# Side-chain changes in a nanobody designed against endodeoxyribonuclease RUS

The target was endodeoxyribonuclease RUS, a DNA-cleaving enzyme.

Target sequence: MAVLIEKPCKSVLLPYPNKDLNPNKRLNPHVKAKVFKAAKNEAYTLAEKAGLKGIQQRKLRLLFSPPDRRRRDLDNMHASMKAALDGIALAIGCDDSEFCPIIIDRAPPVKGGSVLVEFYE

Starting nanobody (VHH): QVQLQESGGGLVQPGGSLRLSCAASGFDSEYGFMYWVRQAPEKGLEWVSTIDGNGAYTYYKDSVKGRFTVSRDNAKNTLYLQMNSLKPEDAAQYYCATGYSAFDVDPEYRGQGTQVTVSS

Here is the predicted structure of the unmutated complex.
């Protein structure tokens, strides 16, 4: 039986998450709220530009291209995406709790880093 | 303002190769995609291949996988499509496009196109 390689239905490219969104980072709550809101608003804007409003897909793959070759914990990388996923959900018109499954994957490092969010049937 | 200019089209025999180029200017979005779409006579626009602004992610239409390679040179702000093993069904006007959606067949920004003709 051959395994078919699927193309996603939609994608949005995001900046790599701000280091202050890492759940292990201890921050003043006011500072963290500012960083969170900025990340959410940016992801919302990019998701709207990517044409995600009203899509029905809820299966996601997050491909992380870090800004360097340092090792990074996938759990922390995903947790750092909470603000962006909230923003994307807002742009779609859904709640981020509807995203299931969420596949976390790595891609090669790139200058400045990025996260590709793919949506599948 | 974004400007895109395609080049490199021509006439080739089946099995031949061409390399398309797209010179981009006015591009200042770091969270976008560049891609190739094509239009054959009497057909609509068809998505071919996509690459992101940093070259980290690529996608191909199934019928061109293994034959076409999309790439970019960020220093020259140029998108490339290497087309090998060309078939008559690949004959089309090829357009370079950019946008925030990776698979859009009606892109907001595209060039004037370059013609690829495949005939014996």
């Amino acid at each position: 039986m051959a395994v078919l390689i699927e193309k996603p239905c939609k994608s949005v490219l995001l900046p790599y998450p701000n280091k202050d969104l890492n759940p292990n980072k201890r921050l003043n709550p006011h500072v963290k709220a500012k960083v969170f809101k900025a990340a959410k608003n940016e992801a919302y804007t990019l998701a709207e530009k990517a044409g995600l409003k009203g899509i029905q897909q809820r299966k996601l793959r997050l491909l992380f291209s870090p800004p360097d070759r340092r090792r990074r914990d996938l759990d922390n990388m995903h947790a750092s995406m909470k603000a962006a996923l909230d923003g994307i959900a807002l742009a779609i018109g859904c709640d981020d709790s509807e995203f299931c499954p969420i596949i976390i994957d790595r891609a090669p490092p790139v200058k400045g880093g990025s996260v590709l969010v793919e949506f599948y049937e | 303002q974004v400007q895109l200019q395609e080049s490199g089209g021509g006439l080739v025999q089946p099995g031949g190769s061409l390399r398309l180029s797209c010179a981009a200017s006015g591009f200042d979005s770091e969270y976008g995609f560049m891609y190739w779409v094509r239009q054959a006579p009497e057909k609509g626009l068809e998505w071919v291949s996509t690459i992101d602004g940093n070259g980290a992610y690529t996608y191909y239409k199934d019928s061109v996988k293994g034959r076409f390679t999309v790439s970019r040179d960020n220093a020259k702000n140029t998108l490339y499509l290497q087309m090998n093993s060309l078939k008559p069904e690949d004959a089309a006007q090829y357009y370079c496009a950019t946008g925030y959606s990776a698979f859009d067949v009606d892109p907001e920004y595209r060039g004037q196109g370059t013609q690829v003709t495949v005939s014996s």

The site comprised target strands bearing S11, L13, L63, S65, L116 and E118, a helix bearing L46, K49 and A50, and neighbouring loops. Numbering is sequential along each chain and follows no antibody scheme. All structures and binding outcomes were computed, and none was measured.

## Trial 1. S101N

Binder S101, in CDR3, only grazed target A50. With S101N, the binder was predicted to grip the target less well than the starting design, which remained the current lead. The asparagine packed against A50 and hydrogen-bonded to target S11 and the A50 backbone. However, binder W47 and Y59 lost packing against target K7, P8 and E118, which may have outweighed these gains.

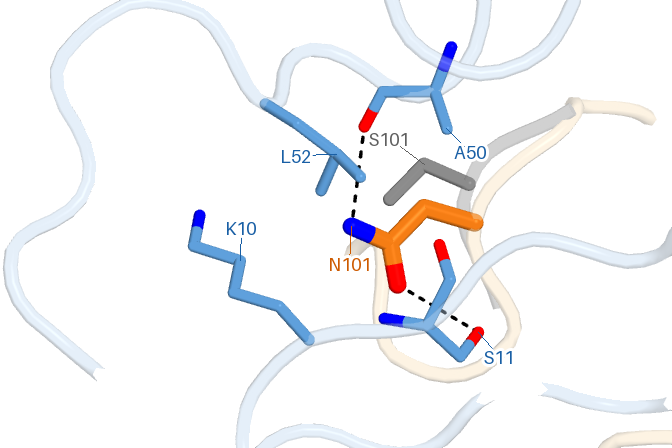
S101N, with the old side chain in gray, the new one in orange, and target K10, S11, A50 and L52 in blue. Here and below, any dashes link polar atoms that lie close in one sampled model; the text goes by what most predictions agree on, which may be fewer bonds.

## Trial 2. G32T

Binder G32, in CDR1, made marginal contact with target L13. G32T severely undermined the modelled interaction. Threonine touched L13 just as lightly, so the contacts did not explain the loss. The loop may need a backbone shape that glycine adopts more readily.

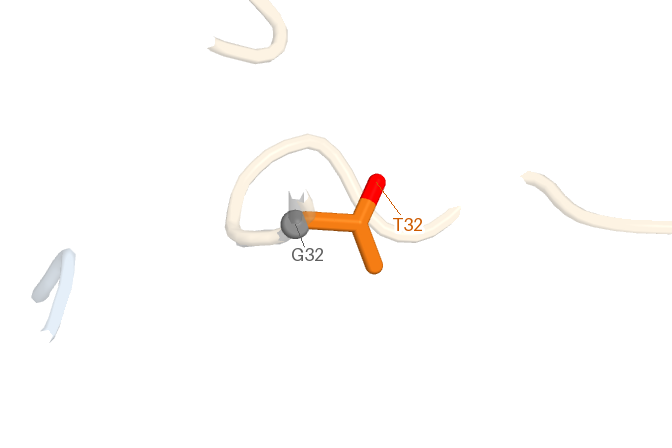
G32T in the binder.

## Trial 3. Y59F

Y59F removed the hydroxyl from a CDR2 tyrosine that lay against target P8, L116 and E118 and hydrogen-bonded to E118. Relative to the current lead, the change weakened the predicted association. Phenylalanine kept only the L116 contact, suggesting that the hydroxyl helped hold the ring in place. A new salt bridge between binder D62 and target K7 apparently did not compensate.

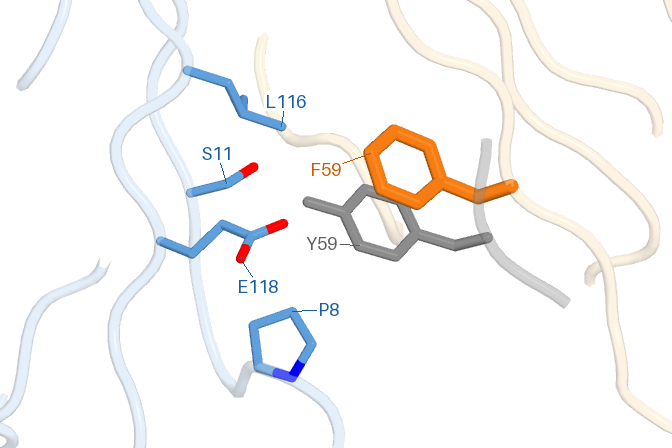
Y59F with target P8, S11, L116 and E118.

## Trial 4. E30R

Binder E30, in CDR1, brushed target L13. Once E30R was introduced, the computed interaction persisted essentially unaltered, and the change was not kept. Arginine also scarcely reached L13, so the charge reversal was probably tolerated because this position lay at the margin of the interface.

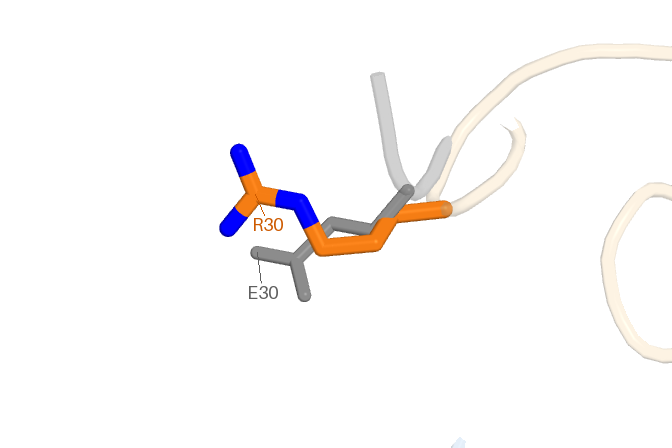
E30R in the binder.

## Trial 5. Y57R

Binder Y57, in CDR2, rested on target L13, L63 and L116, with hydrogen bonds to S65, S114 and the L63 backbone. Y57R greatly weakened predicted binding. No reliable pose emerged from which to read new contacts. A flexible, charged side chain was probably a poor substitute for a ring among leucines.

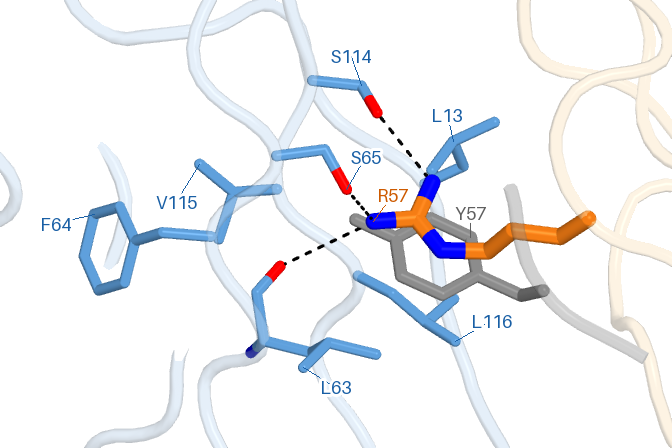
Y57R with target L13, L63, S65, S114 and L116.

## Trial 6. Y31V

Binder Y31, in CDR1, spanned target L13, L14, P15 and L46. With Y31V introduced, the expected affinity fell. Valine retained P15 and L46 but lost L13 and L14, presumably because the short, branched side chain could not cover the whole hydrophobic patch.

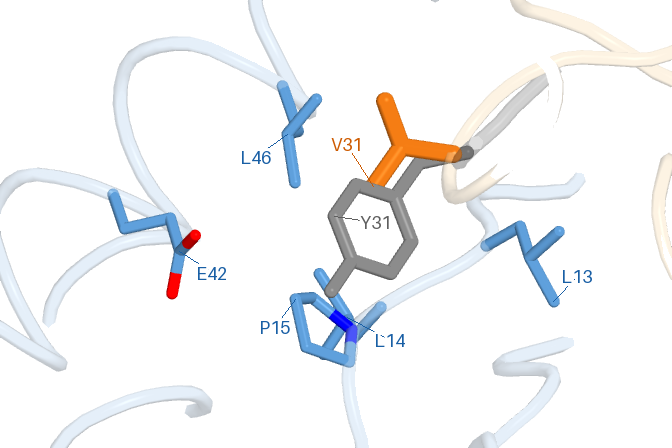
Y31V with target L13, L14, P15, E42 and L46.

## Trial 7. F103Y

Binder F103, in CDR3, sat against target K7, P8 and K10. With F103Y, the binder was predicted to grip the target far less well. The complex could not be modelled with confidence, leaving the cause uncertain. The added hydroxyl may have lacked room or a hydrogen-bonding partner.

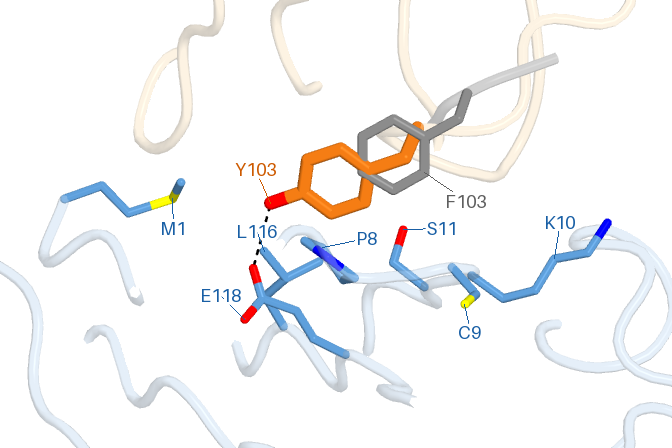
F103Y with target P8, C9, K10, S11, L116 and E118.

## Trial 8. A102N

Binder A102, in CDR3, lightly touched target S11. Owing to A102N, the computed interaction was badly undermined. The asparagine packed against S11 and bonded to it through the binder backbone, while binder S101 gained a hydrogen bond to the S11 backbone. Elsewhere, binder Y57 lost its bond to target S114, and binder Y100 left target L46. Accommodating the larger residue may have shifted the binder unfavorably.

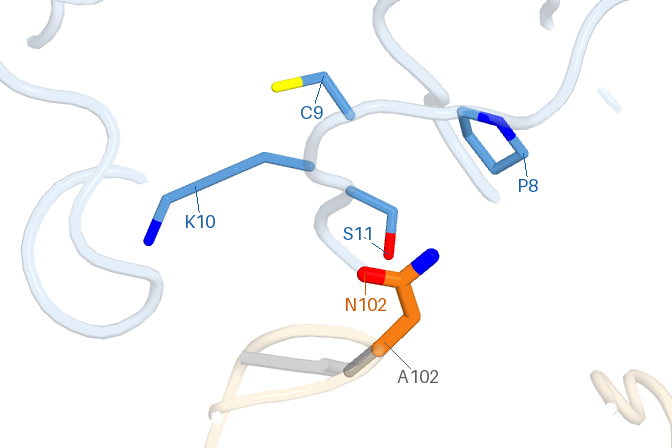
A102N with target P8, C9, K10 and S11.

## Trial 9. P107N

Binder P107, in CDR3, had no persistent contact with the target. Compared with the current lead, P107N sharply weakened the modelled association. Asparagine made no lasting contact either, but binder Y59 lost packing against target P8 and E118, as did binder Y100 against target L46. Proline restricts the backbone and may have supported the interface indirectly by shaping CDR3.

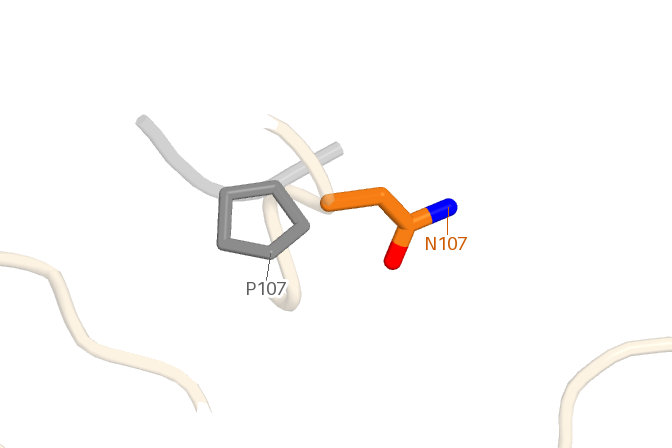
P107N in the binder.

## Trial 10. Y59R

Y59R replaced the binder tyrosine that contacted target P8, L116 and E118. Once it was introduced, the predicted interaction weakened greatly, and no dependable pose was obtained. Although arginine could in principle pair with E118, this result and that of Y59F suggested that the position needed both a ring and a hydroxyl.

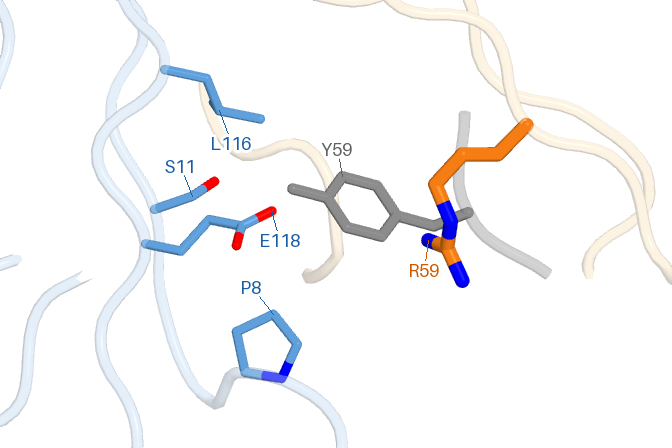
Y59R with target P8, S11, L116 and E118.

## Trial 11. Y57M

Y57M substituted a flexible, nonpolar side chain for the binder ring on target L13, L63 and L116. The change markedly weakened computed binding and left the binder's placement uncertain. Since methionine fared poorly, as arginine had, hydrophobicity alone seemed insufficient, and the flat ring probably mattered.

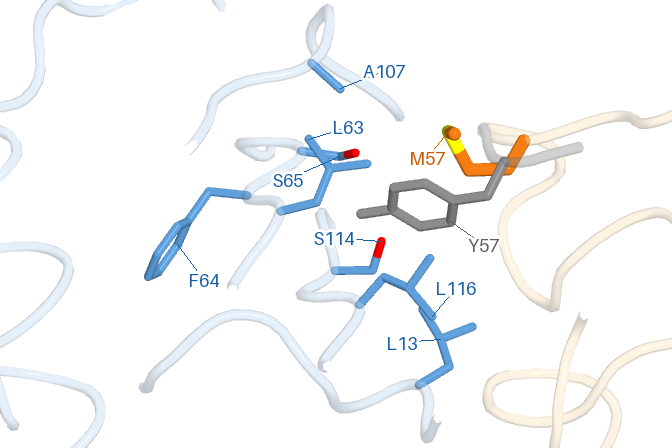
Y57M with target L13, L63, S65, A107, S114 and L116.

## Trial 12. Y31F

Y31F removed the hydroxyl from the binder tyrosine covering target L13, L14, P15 and L46. With this change, predicted affinity fell steeply. Phenylalanine held the other contacts but lost L13, and binder Y59 and Y100 lost packing against target E118 and L46, respectively. Both replacements of Y31 gave up L13, suggesting that tyrosine was seated more favorably. The contacts did not explain why phenylalanine cost more than valine.

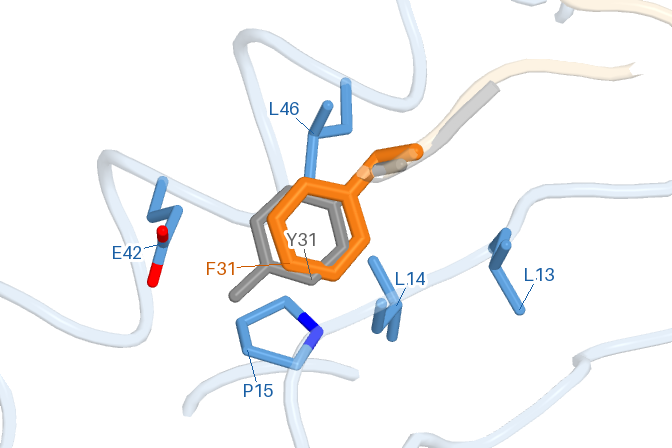
Y31F with target L13, L14, P15, E42 and L46.

## Trial 13. A56I

Binder A56, in CDR2, only just reached target S65 and V110. With A56I, the binder was predicted to grip the target better, and this design became the current lead. Isoleucine packed against V110, while binder Y57 gained contact with target A107 and binder F103 with target C9. The added nonpolar contact probably outweighed the packing lost between binder Y59 and target L116, and between binder Y100 and target A50.

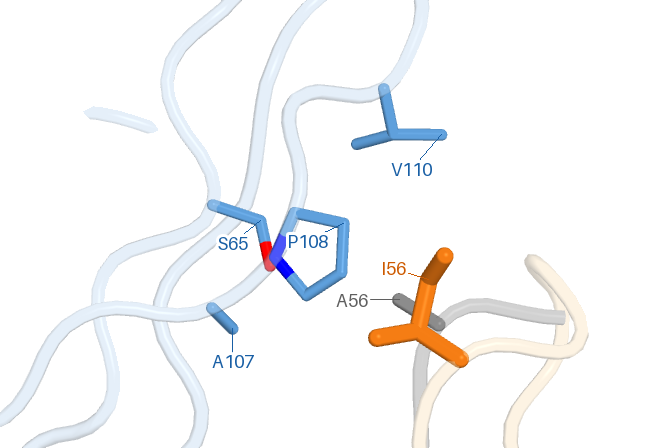
A56I with target S65, A107, P108 and V110.

## Trial 14. D52I

In the current lead, now carrying A56I, binder D52 of CDR2 made glancing contact with target L13. D52I severely undermined the predicted interaction, and no trustworthy pose remained. Although isoleucine might suit a neighbouring leucine, its branched bulk or the loss of the carboxylate may have disturbed CDR2.

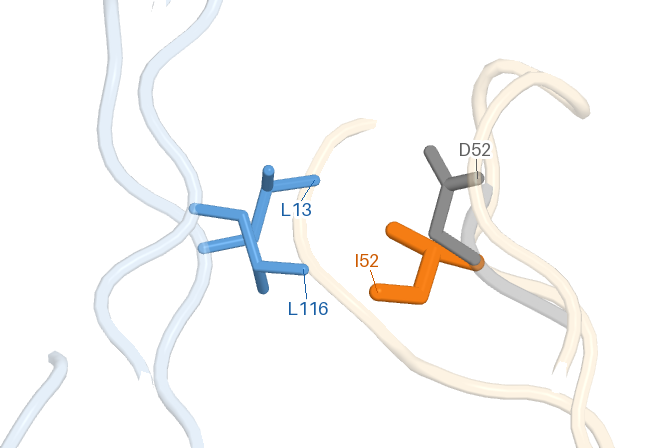
D52I with target L13 and L116.

## Trial 15. Y57F

Binder Y57 now lay against target L13, L63, A107 and L116 and hydrogen-bonded to S65 and the L63 backbone. Relative to the current lead, Y57F strengthened the modelled association, and it was carried forward with A56I. Phenylalanine preserved all of that packing without the hydrogen bonds. Those bonds may not have repaid the cost of removing water from a hydroxyl in largely nonpolar surroundings.

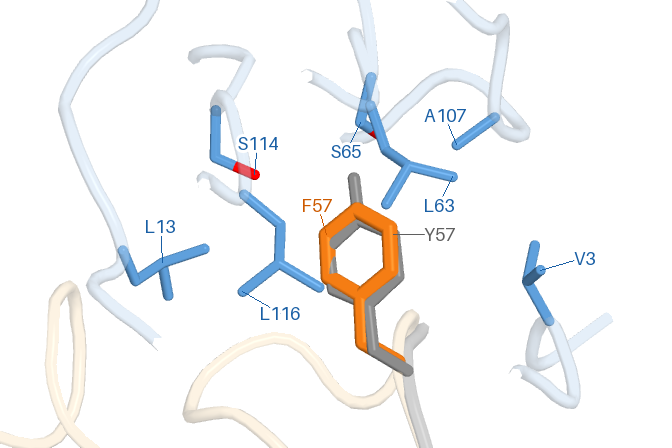
Y57F with target V3, L13, L63, S65, A107 and L116.

## Trial 16. F57M

Binder F57 covered target L13, L63, A107 and L116. Once F57M was introduced, the computed interaction became much weaker, and the change was discarded. Methionine kept only L63 and L116, and binder F33 also lost target L13. In line with the earlier substitutions here, a broad aromatic face appeared to fill this surface better than a flexible chain.

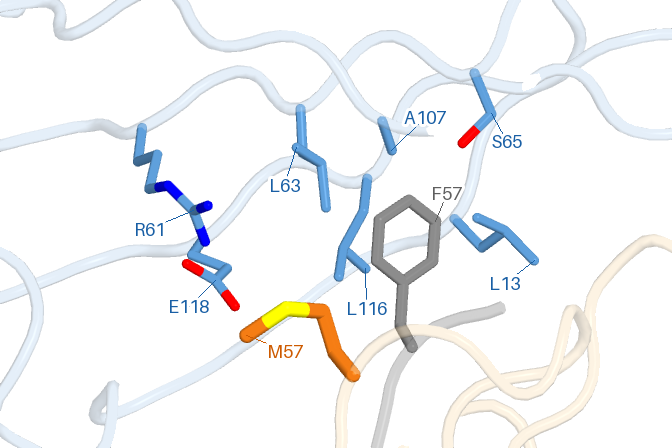
F57M with target L13, L63, S65, A107 and L116.

## Final design and preferences of the site

The best design carried A56I and Y57F. It was predicted to bind far better than the starting nanobody, and its interface was modelled with confidence.

Final sequence: QVQLQESGGGLVQPGGSLRLSCAASGFDSEYGFMYWVRQAPEKGLEWVSTIDGNGIFTYYKDSVKGRFTVSRDNAKNTLYLQMNSLKPEDAAQYYCATGYSAFDVDPEYRGQGTQVTVSS

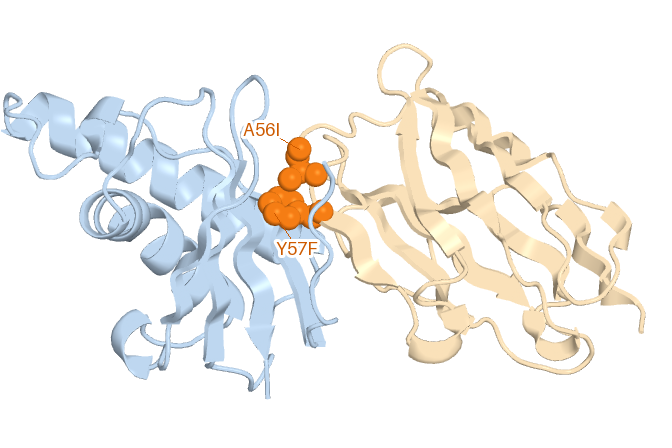
The final complex, with the target in pale blue, the binder in pale orange, and the side chains changed by A56I and Y57F as orange spheres.

The predictions favored an interface built on aromatic side chains. Binder position 57 needed a ring against target L13, L63, A107 and L116, preferably phenylalanine, and isoleucine suited position 56 better than alanine, beside target V110. Tyrosine was preferred at binder position 31, over target L13, L14, P15 and L46, and at position 59, which hydrogen-bonded to target S11 and E118 in the final model. At binder position 103, against target K7 through K10, phenylalanine was favored over tyrosine. The value of a hydroxyl therefore depended on its surroundings.

Other contacts in the final model were not tested by substitution. Binder F33 met target L13 and L116, and binder Y100 met target L46 and K49. Backbone hydrogen bonds also linked binder I56 and T58 to target V3.

The predictions disfavored flexible or smaller replacements for the interface rings tested, as well as the changes tried at binder G32, D52 and P107, despite their limited or absent target contact. They also disfavored asparagine at binder positions 101 and 102, where new hydrogen bonds came with a loss of packing elsewhere.